# Reading antibody mutants against Gsl2998

The target is the Gsl2998 protein from Cyanophyceae.

Target sequence: MATIHFEAEGTTAYVMDGTILRDAMLEKRIDLYKGMAKVLNCGGVGQCGTCIVDILSGIEHCSERTPVEDQKLRKKPATYRLACQTLVNGEVRVRSKP

Starting antibody Fv, numbered sequentially along each chain: VH: QVQLQESGAELVRPGASVKLSCKASGYDITLYYMNWVKQRPGQGLEWIGNILALLGTLNYNQKFKDKATLTVDKSSNTAYIQLSSPTSEDSAVYYCTRDDEEGDYWGQGTTLTVSA VL: DIQLTQSPALMSASPGEKVTMTCSASSSVDEVYWYQQKPRSSPKPWIYLTSNLASGVPARFSGSGSGTSYSLTISSMEAEDAATYYCQQGDASYSTFGGGTKLELK

A model of the two together, with the target as the first chain:
């Protein structure tokens, strides 16, 4: 069981361990819908340069950063992830669109 | 504002291990990659490696993996490069740099001279 | 590993001349970065993400390119532009610099 706290929205998702963070965010209608025209081309299939989140706590419960994340996030803080590349396996607190 | 202040020039004998420092101010050193770059006199730039201390990530150019050891001390907000068994080939200016989207931050460089 | 080859290694230009130097990658890269270095000084970020001028860089500079071929152009040479220019590419796990182009005032 993984628990995802969405800082800005003040809501919580309860999901299975190994859930893709982007999928949990879409199910909860988190912030990605504010930029729907920008996100619709992404489709969640690997063009995820736009799905940046900040892991405020529980980074140890996230999967390791992928090569794509290393490339796209090299110049951003170490707590930033791509939601489509992040599996959650415990309690985390996230901020969308940091 | 972000500043990187490197340690002063060093003169060492061959084989005497040396440790150079890079003190960061204006940000938490553990949150961004810190890179080290070597430049021999009159020559170009060589990337040595980097460290992302928050995640414990270390990357080395294979040429330097048995020469250089990169560390960070969070309490002093300082990055270090240690050079093992220095030779005259290690005489160079060593720069620390922090990645940034619109322009990296660079230290002033530390000159290391390894006298024969 | 991706190698960056800068050409020419050395060039001269008179004030007012257009200057173009190149950076060729051994395989396709997404972006390159350019640095200016003067004697006894650290490299300065000059152009980021192929075409964007770093803060304080004069508008006479421009960058362009894609894939394996990139360039830095000075529309009209000025004396202060005499320096060595380096290109760079890489991701978090590995980064490389070109060998540099030394630009001299003629």
């Amino acid at each position: 069981m993984a628990t995802i706290h969405f800082e800005a929205e003040g809501t919580t998702a309860y999901v299975m361990d190994g859930t893709i963070l982007r999928d949990a965010m879409l199910e909860k209608r988190i912030d990605l819908y504010k930029g729907m025209a920008k996100v619709l081309n992404c489709g969640g299939v690997g063009q995820c340069g736009t799905c940046i989140v900040d892991i405020l706590s529980g980074i140890e419960h996230c999967s390791e950063r992928t090569p794509v994340e290393d490339q796209k996030l090299r110049k951003k803080p170490a707590t930033y992830r791509l939601a489509c590349q992040t599996l959650v396996n415990g309690e985390v607190r996230v901020r969308s669109k940091p | 504002q972000v500043q990187l202040q490197e340690s002063g020039a060093e003169l060492v004998r061959p084989g005497a291990s040396v440790k150079l420092s890079c003190k960061a101010s204006g940000y938490d050193i553990t949150l961004y990659y810190m890179n080290w770059v070597k430049q021999r006199p009159g020559q170009g730039l060589e990337w040595i490696g980097n460290i992302l201390a928050l995640l414990g990530t270390l990357n080395y150019n294979q040429k330097f993996k048995d020469k250089a050891t990169l560390t960070v001390d969070k309490s002093s907000n300082t990055a270090y490069i240690q050079l093992s068994s220095p030779t005259s080939e290690d005489s160079a200016v060593y720069y620390c740099t922090r990645d940034d989207e619109e322009g990296d931050y660079w230290g002033q460089g530390t000159t290391l001279t390894v006298s024969a | 590993d991706i190698q960056l080859t800068q050409s020419p290694a050395l060039m001269s230009a008179s004030p007012g001349e257009k200057v173009t130097m190149t950076c060729s990658a051994s395989s396709s890269v997404d972006e390159v970065y350019w640095y200016q270095q003067k004697p006894r000084s650290s490299p300065k970020p000059w152009i980021y993400l192929t075409s964007n001028l770093a803060s304080g860089v004069p508008a006479r500079f421009s960058g362009s390119g894609s894939g394996t071929s990139y360039s830095l152009t000075i529309s009209s040479m000025e004396a202060e532009d005499a320096a060595t220019y380096y290109c760079q590419q890489g991701d978090a796990s590995y980064s490389t610099f070109g060998g540099g182009t030394k630009l001299e005032l003629k």

No binding was measured; every structure and outcome here is a computed prediction.

## 1. Heavy-chain Y33F

Q: Does Y33F favour predicted binding or disfavour it?

A: It strongly disfavours it. In CDR-H1, Y33 rests against target R74, but the mutant has no reliable binding pose. Phenylalanine lacks only the hydroxyl, so that group probably matters. The starting sequence remains the working design.

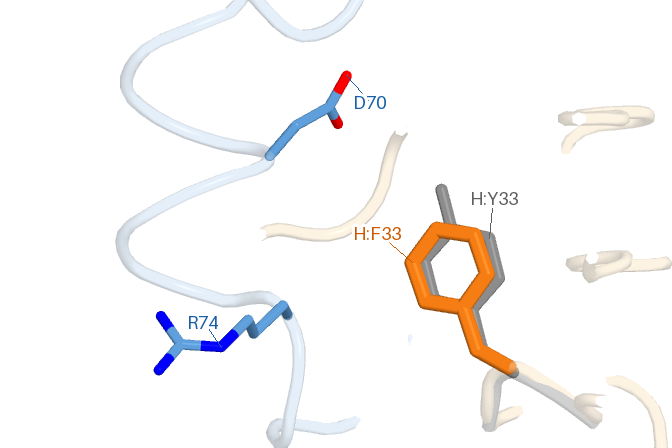
Heavy-chain Y33F beside target D70 and R74, with the old side chain gray, the new one orange and target residues blue. Dashes in these pictures mark polar contacts in a single prediction; only those that persist from model to model count as bonds in the text.

## 2. Heavy-chain Y32D+L54V

Q: After Y32D+L54V, does predicted binding go down?

A: Yes, sharply. Y32 in CDR-H1 lies against target K76 and P77, and L54 in CDR-H2 against target A78. With both shortened, no convincing pose emerges. Lost packing is a plausible cause, though neither mutation can be singled out.

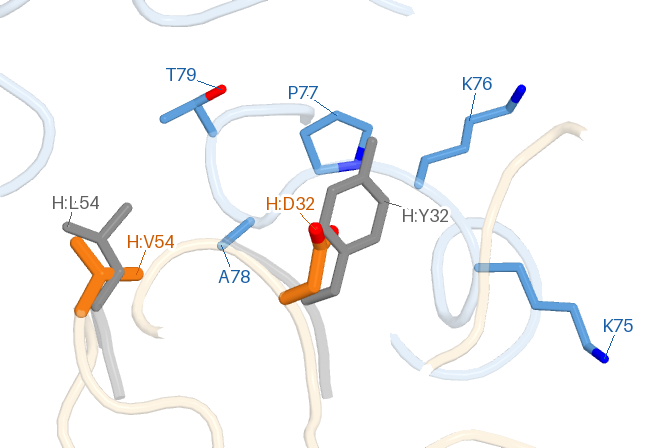
Heavy-chain Y32D+L54V, overlaid on the working design's pose, near target K75 through T79.

## 3. Heavy-chain E101Y

Q: Is modelled binding impaired by E101Y?

A: Yes, severely. E101 in CDR-H3 forms a salt bridge with target K76, which neutral tyrosine cannot do. The mutant cannot be placed with confidence, suggesting that this charge pair helps anchor the antibody.

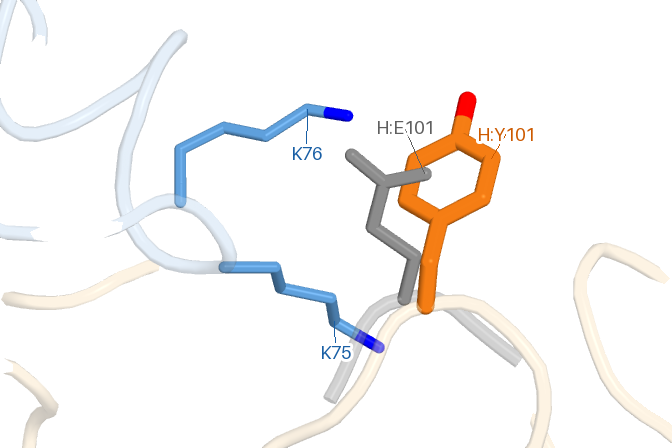
Heavy-chain E101Y with target K75 and K76.

## 4. Heavy-chain L31N+Y32N

Q: Does L31N+Y32N help or hurt predicted binding?

A: It hurts badly. L31 makes a backbone-to-backbone hydrogen bond with target A78, while Y32 covers target K76 and P77. The mutant's pose is uncertain. Small polar asparagines may offer this stretch too little nonpolar surface.

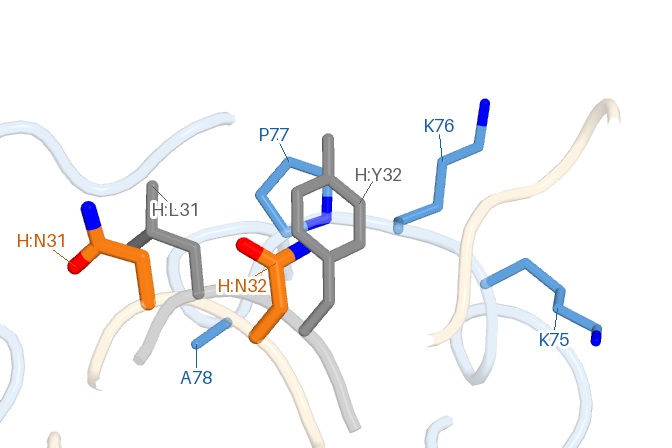
Heavy-chain L31N+Y32N with target K75 through A78.

## 5. Heavy-chain L52A+D99S

Q: With L52A+D99S, is binding expected to fall?

A: Yes, a long way. L52 in CDR-H2 touches target A78, and D99 in CDR-H3 touches target K75. The mutant sheds both hydrophobic bulk and a negative charge, and finds no dependable pose. Either loss could be responsible.

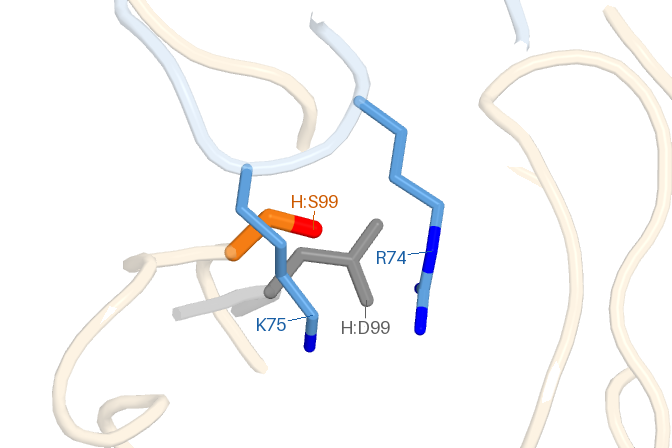
Heavy-chain D99S with target R74 and K75.

## 6. Heavy-chain D100E

Q: Does D100E impair predicted binding?

A: Yes, it does. Either acid at this CDR-H3 position only grazes target K75. Elsewhere, light-chain A92 loses contact with target R74, but the local contacts offer little explanation.

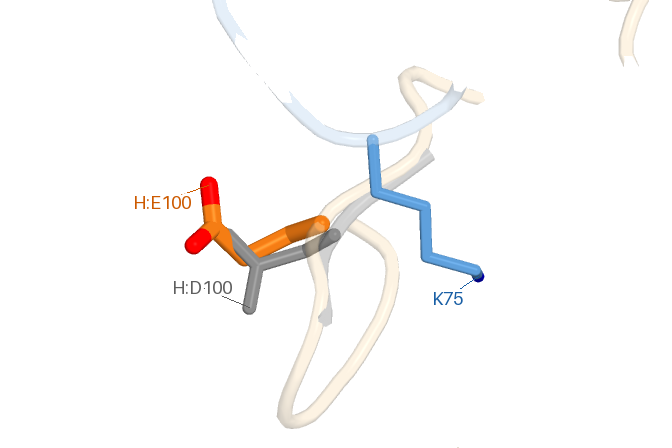
Heavy-chain D100E with target K75.

## 7. Heavy-chain D99E

Q: Is D99E favourable or unfavourable for modelled binding?

A: Favourable. Like D99, E99 lies against target K75, but it adds a salt bridge to target R74, probably because it reaches one carbon further. Light-chain Y33 gains a hydrogen bond to K75, while heavy-chain D104 loses its salt bridge there. This mutant becomes the working design.

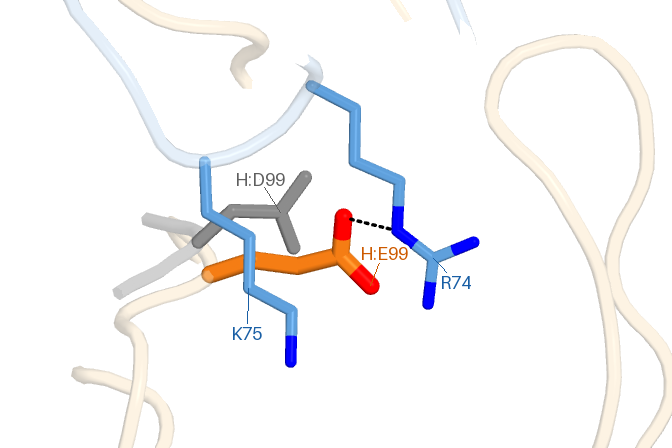
Heavy-chain D99E with target R74 and K75.

## 8. Heavy-chain Y32E

Q: Does predicted binding drop after Y32E?

A: Yes, steeply. Y32 now spans target K75, K76 and P77, whereas the glutamate mutant yields no trustworthy pose. An acid might seem suited to lysines, but this spot appears to need a ring against their carbon chains and the proline.

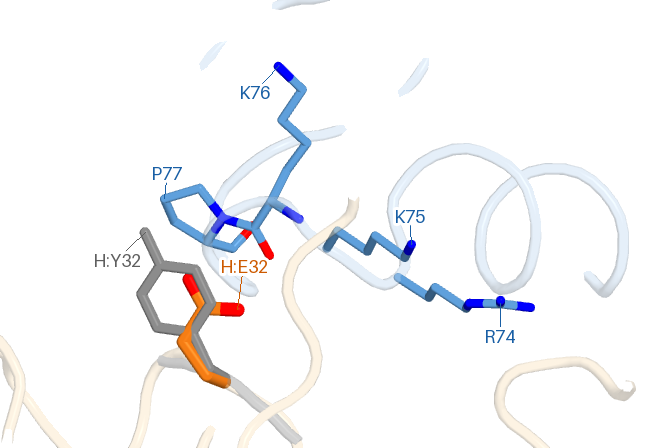
Heavy-chain Y32E, overlaid on the working design's pose, near target R74 through P77.

## 9. Heavy-chain L31I

Q: Is computed binding weakened by L31I?

A: Yes, greatly. L31 now touches target P77 as well as bonding to the A78 backbone. With isoleucine, the pose becomes unreliable. Branching next to the backbone may disturb the loop's fit, even at equal side-chain size.

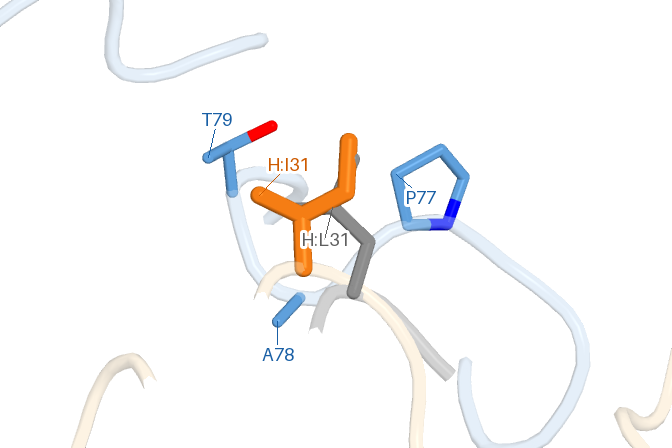
Heavy-chain L31I with target P77, A78 and T79.

## 10. Heavy-chain L31P

Q: Does L31P favour or disfavour binding in the prediction?

A: It heavily disfavours it. P31 keeps the backbone bond to target A78 but loses P77. Heavy-chain Y32, L54 and L55 also part from target K76, A78 and R65, respectively.

Heavy-chain E99 and D104 gain salt bridges to target K75, and light-chain D30 a hydrogen bond to target Q71. These apparently cannot repay the lost packing.

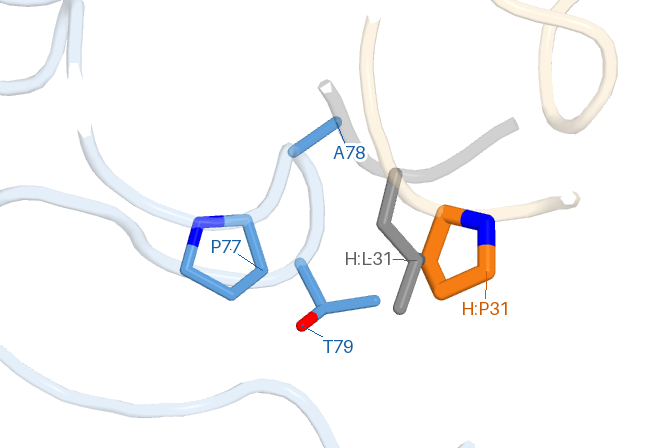
Heavy-chain L31P with target P77, A78 and T79.

## 11. Heavy-chain Y32F+T57R

Q: After Y32F+T57R, does modelled binding decline?

A: No, it rises instead. F32 preserves the ring's contacts with target K75, K76 and P77. In CDR-H2, T57 had no stable contact, but the long, positive R57 forms a salt bridge with target D70 and a hydrogen bond to the target R65 backbone. This pair alone cannot apportion the credit. Both mutations join the working design.

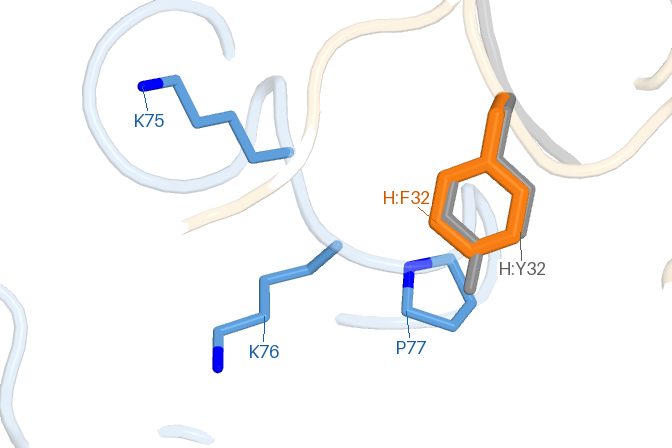
Heavy-chain Y32F with target K75, K76 and P77.

## 12. Heavy-chain F32Y+L55I

Q: Is predicted binding impaired by F32Y+L55I?

A: Yes, impaired. Either ring at position 32 meets the same target residues. In CDR-H2, however, L55 nestles against target R65 and A78, while I55 merely brushes R65. That makes isoleucine's shape the likelier culprit.

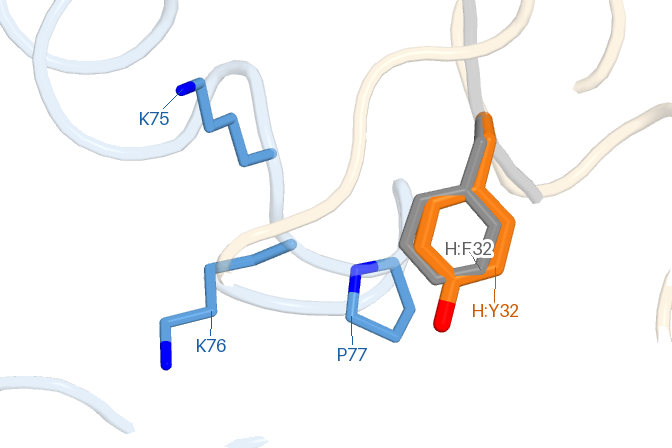
Heavy-chain F32Y with target K75, K76 and P77.

## 13. Heavy-chain L31V + light-chain A92H

Q: Does this pair help or hinder predicted binding?

A: It hinders it greatly. V31 retains leucine's contacts with target P77 and A78. In CDR-L3, A92 touched target D70 and R74, but H92 keeps only R74. Heavy-chain F32 slips off target K75, and heavy-chain Y33 and R57 lose hydrogen bonds to target D70 and the R65 backbone, respectively. Histidine may crowd the site, but valine branches like isoleucine and could also be to blame.

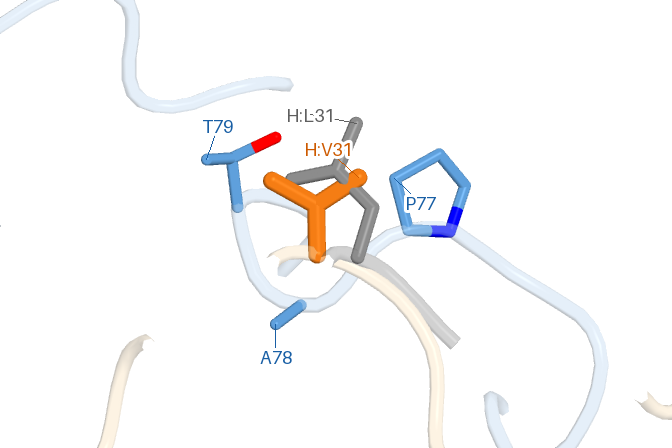
Heavy-chain L31V with target P77, A78 and T79.

## 14. Heavy-chain N50W

Q: Is binding expected to go down with N50W?

A: No, it goes up. N50 in CDR-H2 made no lasting contact, whereas tryptophan reaches target D70, perhaps filling empty space. Heavy-chain Y33 gains a hydrogen bond to target R65 and contact with R74, and heavy-chain L52 settles against R65.

In exchange, heavy-chain L31 leaves target P77, and light-chain A92 stops packing against target D70 and R74. N50W enters the working design.

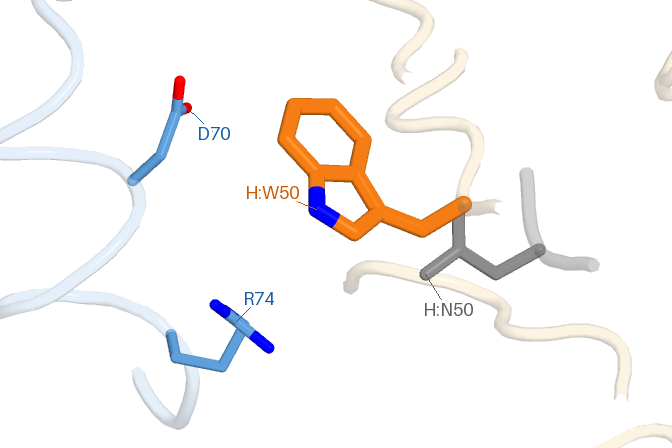
Heavy-chain N50W with target D70 and R74.

## 15. Heavy-chain F32Y

Q: Does F32Y alone impair modelled binding?

A: No, it is about preserved. Tyrosine keeps target K76 and P77 but gives up K75, against which light-chain Y33 now packs. The hydroxyl seems unimportant here, which points to T57R for the gain in mutant 11 and L55I for the loss in mutant 12. The working design keeps F32.

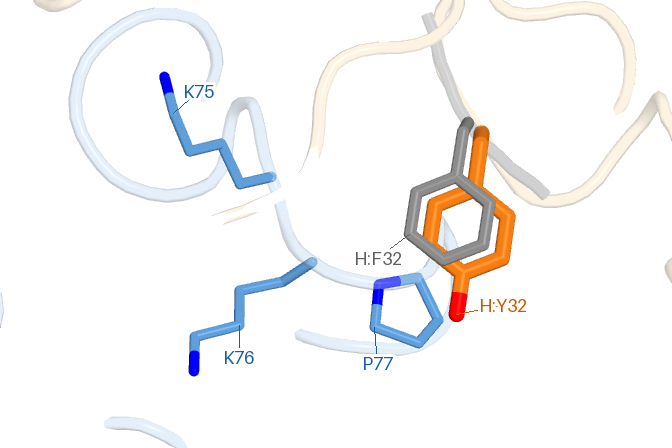
Heavy-chain F32Y with target K75, K76 and P77.

## 16. Heavy-chain L54M

Q: Does L54M favour predicted binding or disfavour it?

A: Neither, it seems. Methionine keeps leucine's contact with target A78 and extends to T79. Light-chain Y33 adds packing against target K75, and light-chain Y94 a backbone hydrogen bond to target R74. These extra contacts bring no clear benefit, so L54 stays.

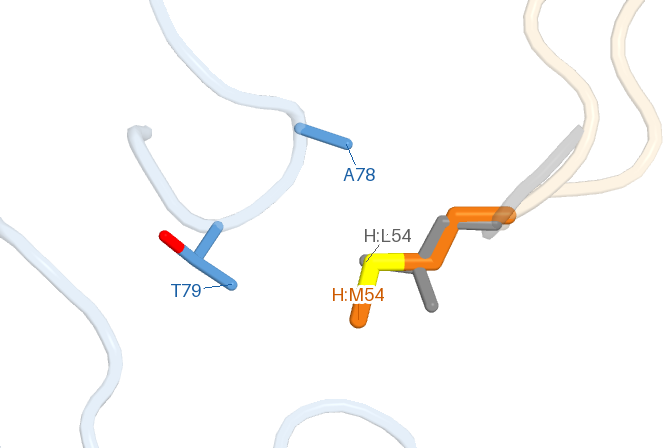
Heavy-chain L54M with target A78 and T79.

## What the target wants

The best design is mutant 14, carrying heavy-chain Y32F+N50W+T57R+D99E. It has a confidently modelled interface and is predicted to bind far better than the start.

Final sequence: VH: QVQLQESGAELVRPGASVKLSCKASGYDITLFYMNWVKQRPGQGLEWIGWILALLGRLNYNQKFKDKATLTVDKSSNTAYIQLSSPTSEDSAVYYCTREDEEGDYWGQGTTLTVSA VL: DIQLTQSPALMSASPGEKVTMTCSASSSVDEVYWYQQKPRSSPKPWIYLTSNLASGVPARFSGSGSGTSYSLTISSMEAEDAATYYCQQGDASYSTFGGGTKLELK

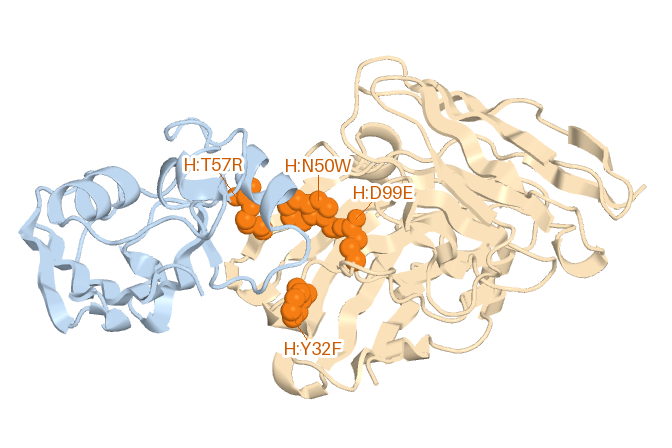
The whole final complex, with the target pale blue, the antibody pale orange and side chains that differ from the start as orange spheres.

The predictions favour matched charges: heavy-chain E99 for target R74, E101 for target K76 and R57 for target D70.

They also favour rings in the heavy chain. Position 32 takes phenylalanine or tyrosine against target K76 and P77, and position 50 takes tryptophan against target D70. Position 33 prefers tyrosine, which hydrogen-bonds to target R65 and D70 in the final model.

Around target A78, heavy-chain leucines at 31, 52, 54 and 55 fare well, with methionine tolerated at 54. The light chain contributes hydrogen bonds, from Y33 to target K75 and through backbone contacts linking CDR-L3 with target Q71 and R74.

The predictions argue against replacing heavy-chain L31, removing the ring at 32 or the hydroxyl at 33, lengthening D100, or trading E101 for tyrosine. Isoleucine at heavy-chain 55 and histidine at light-chain 92 are also suspect, though each was tried only alongside another mutation.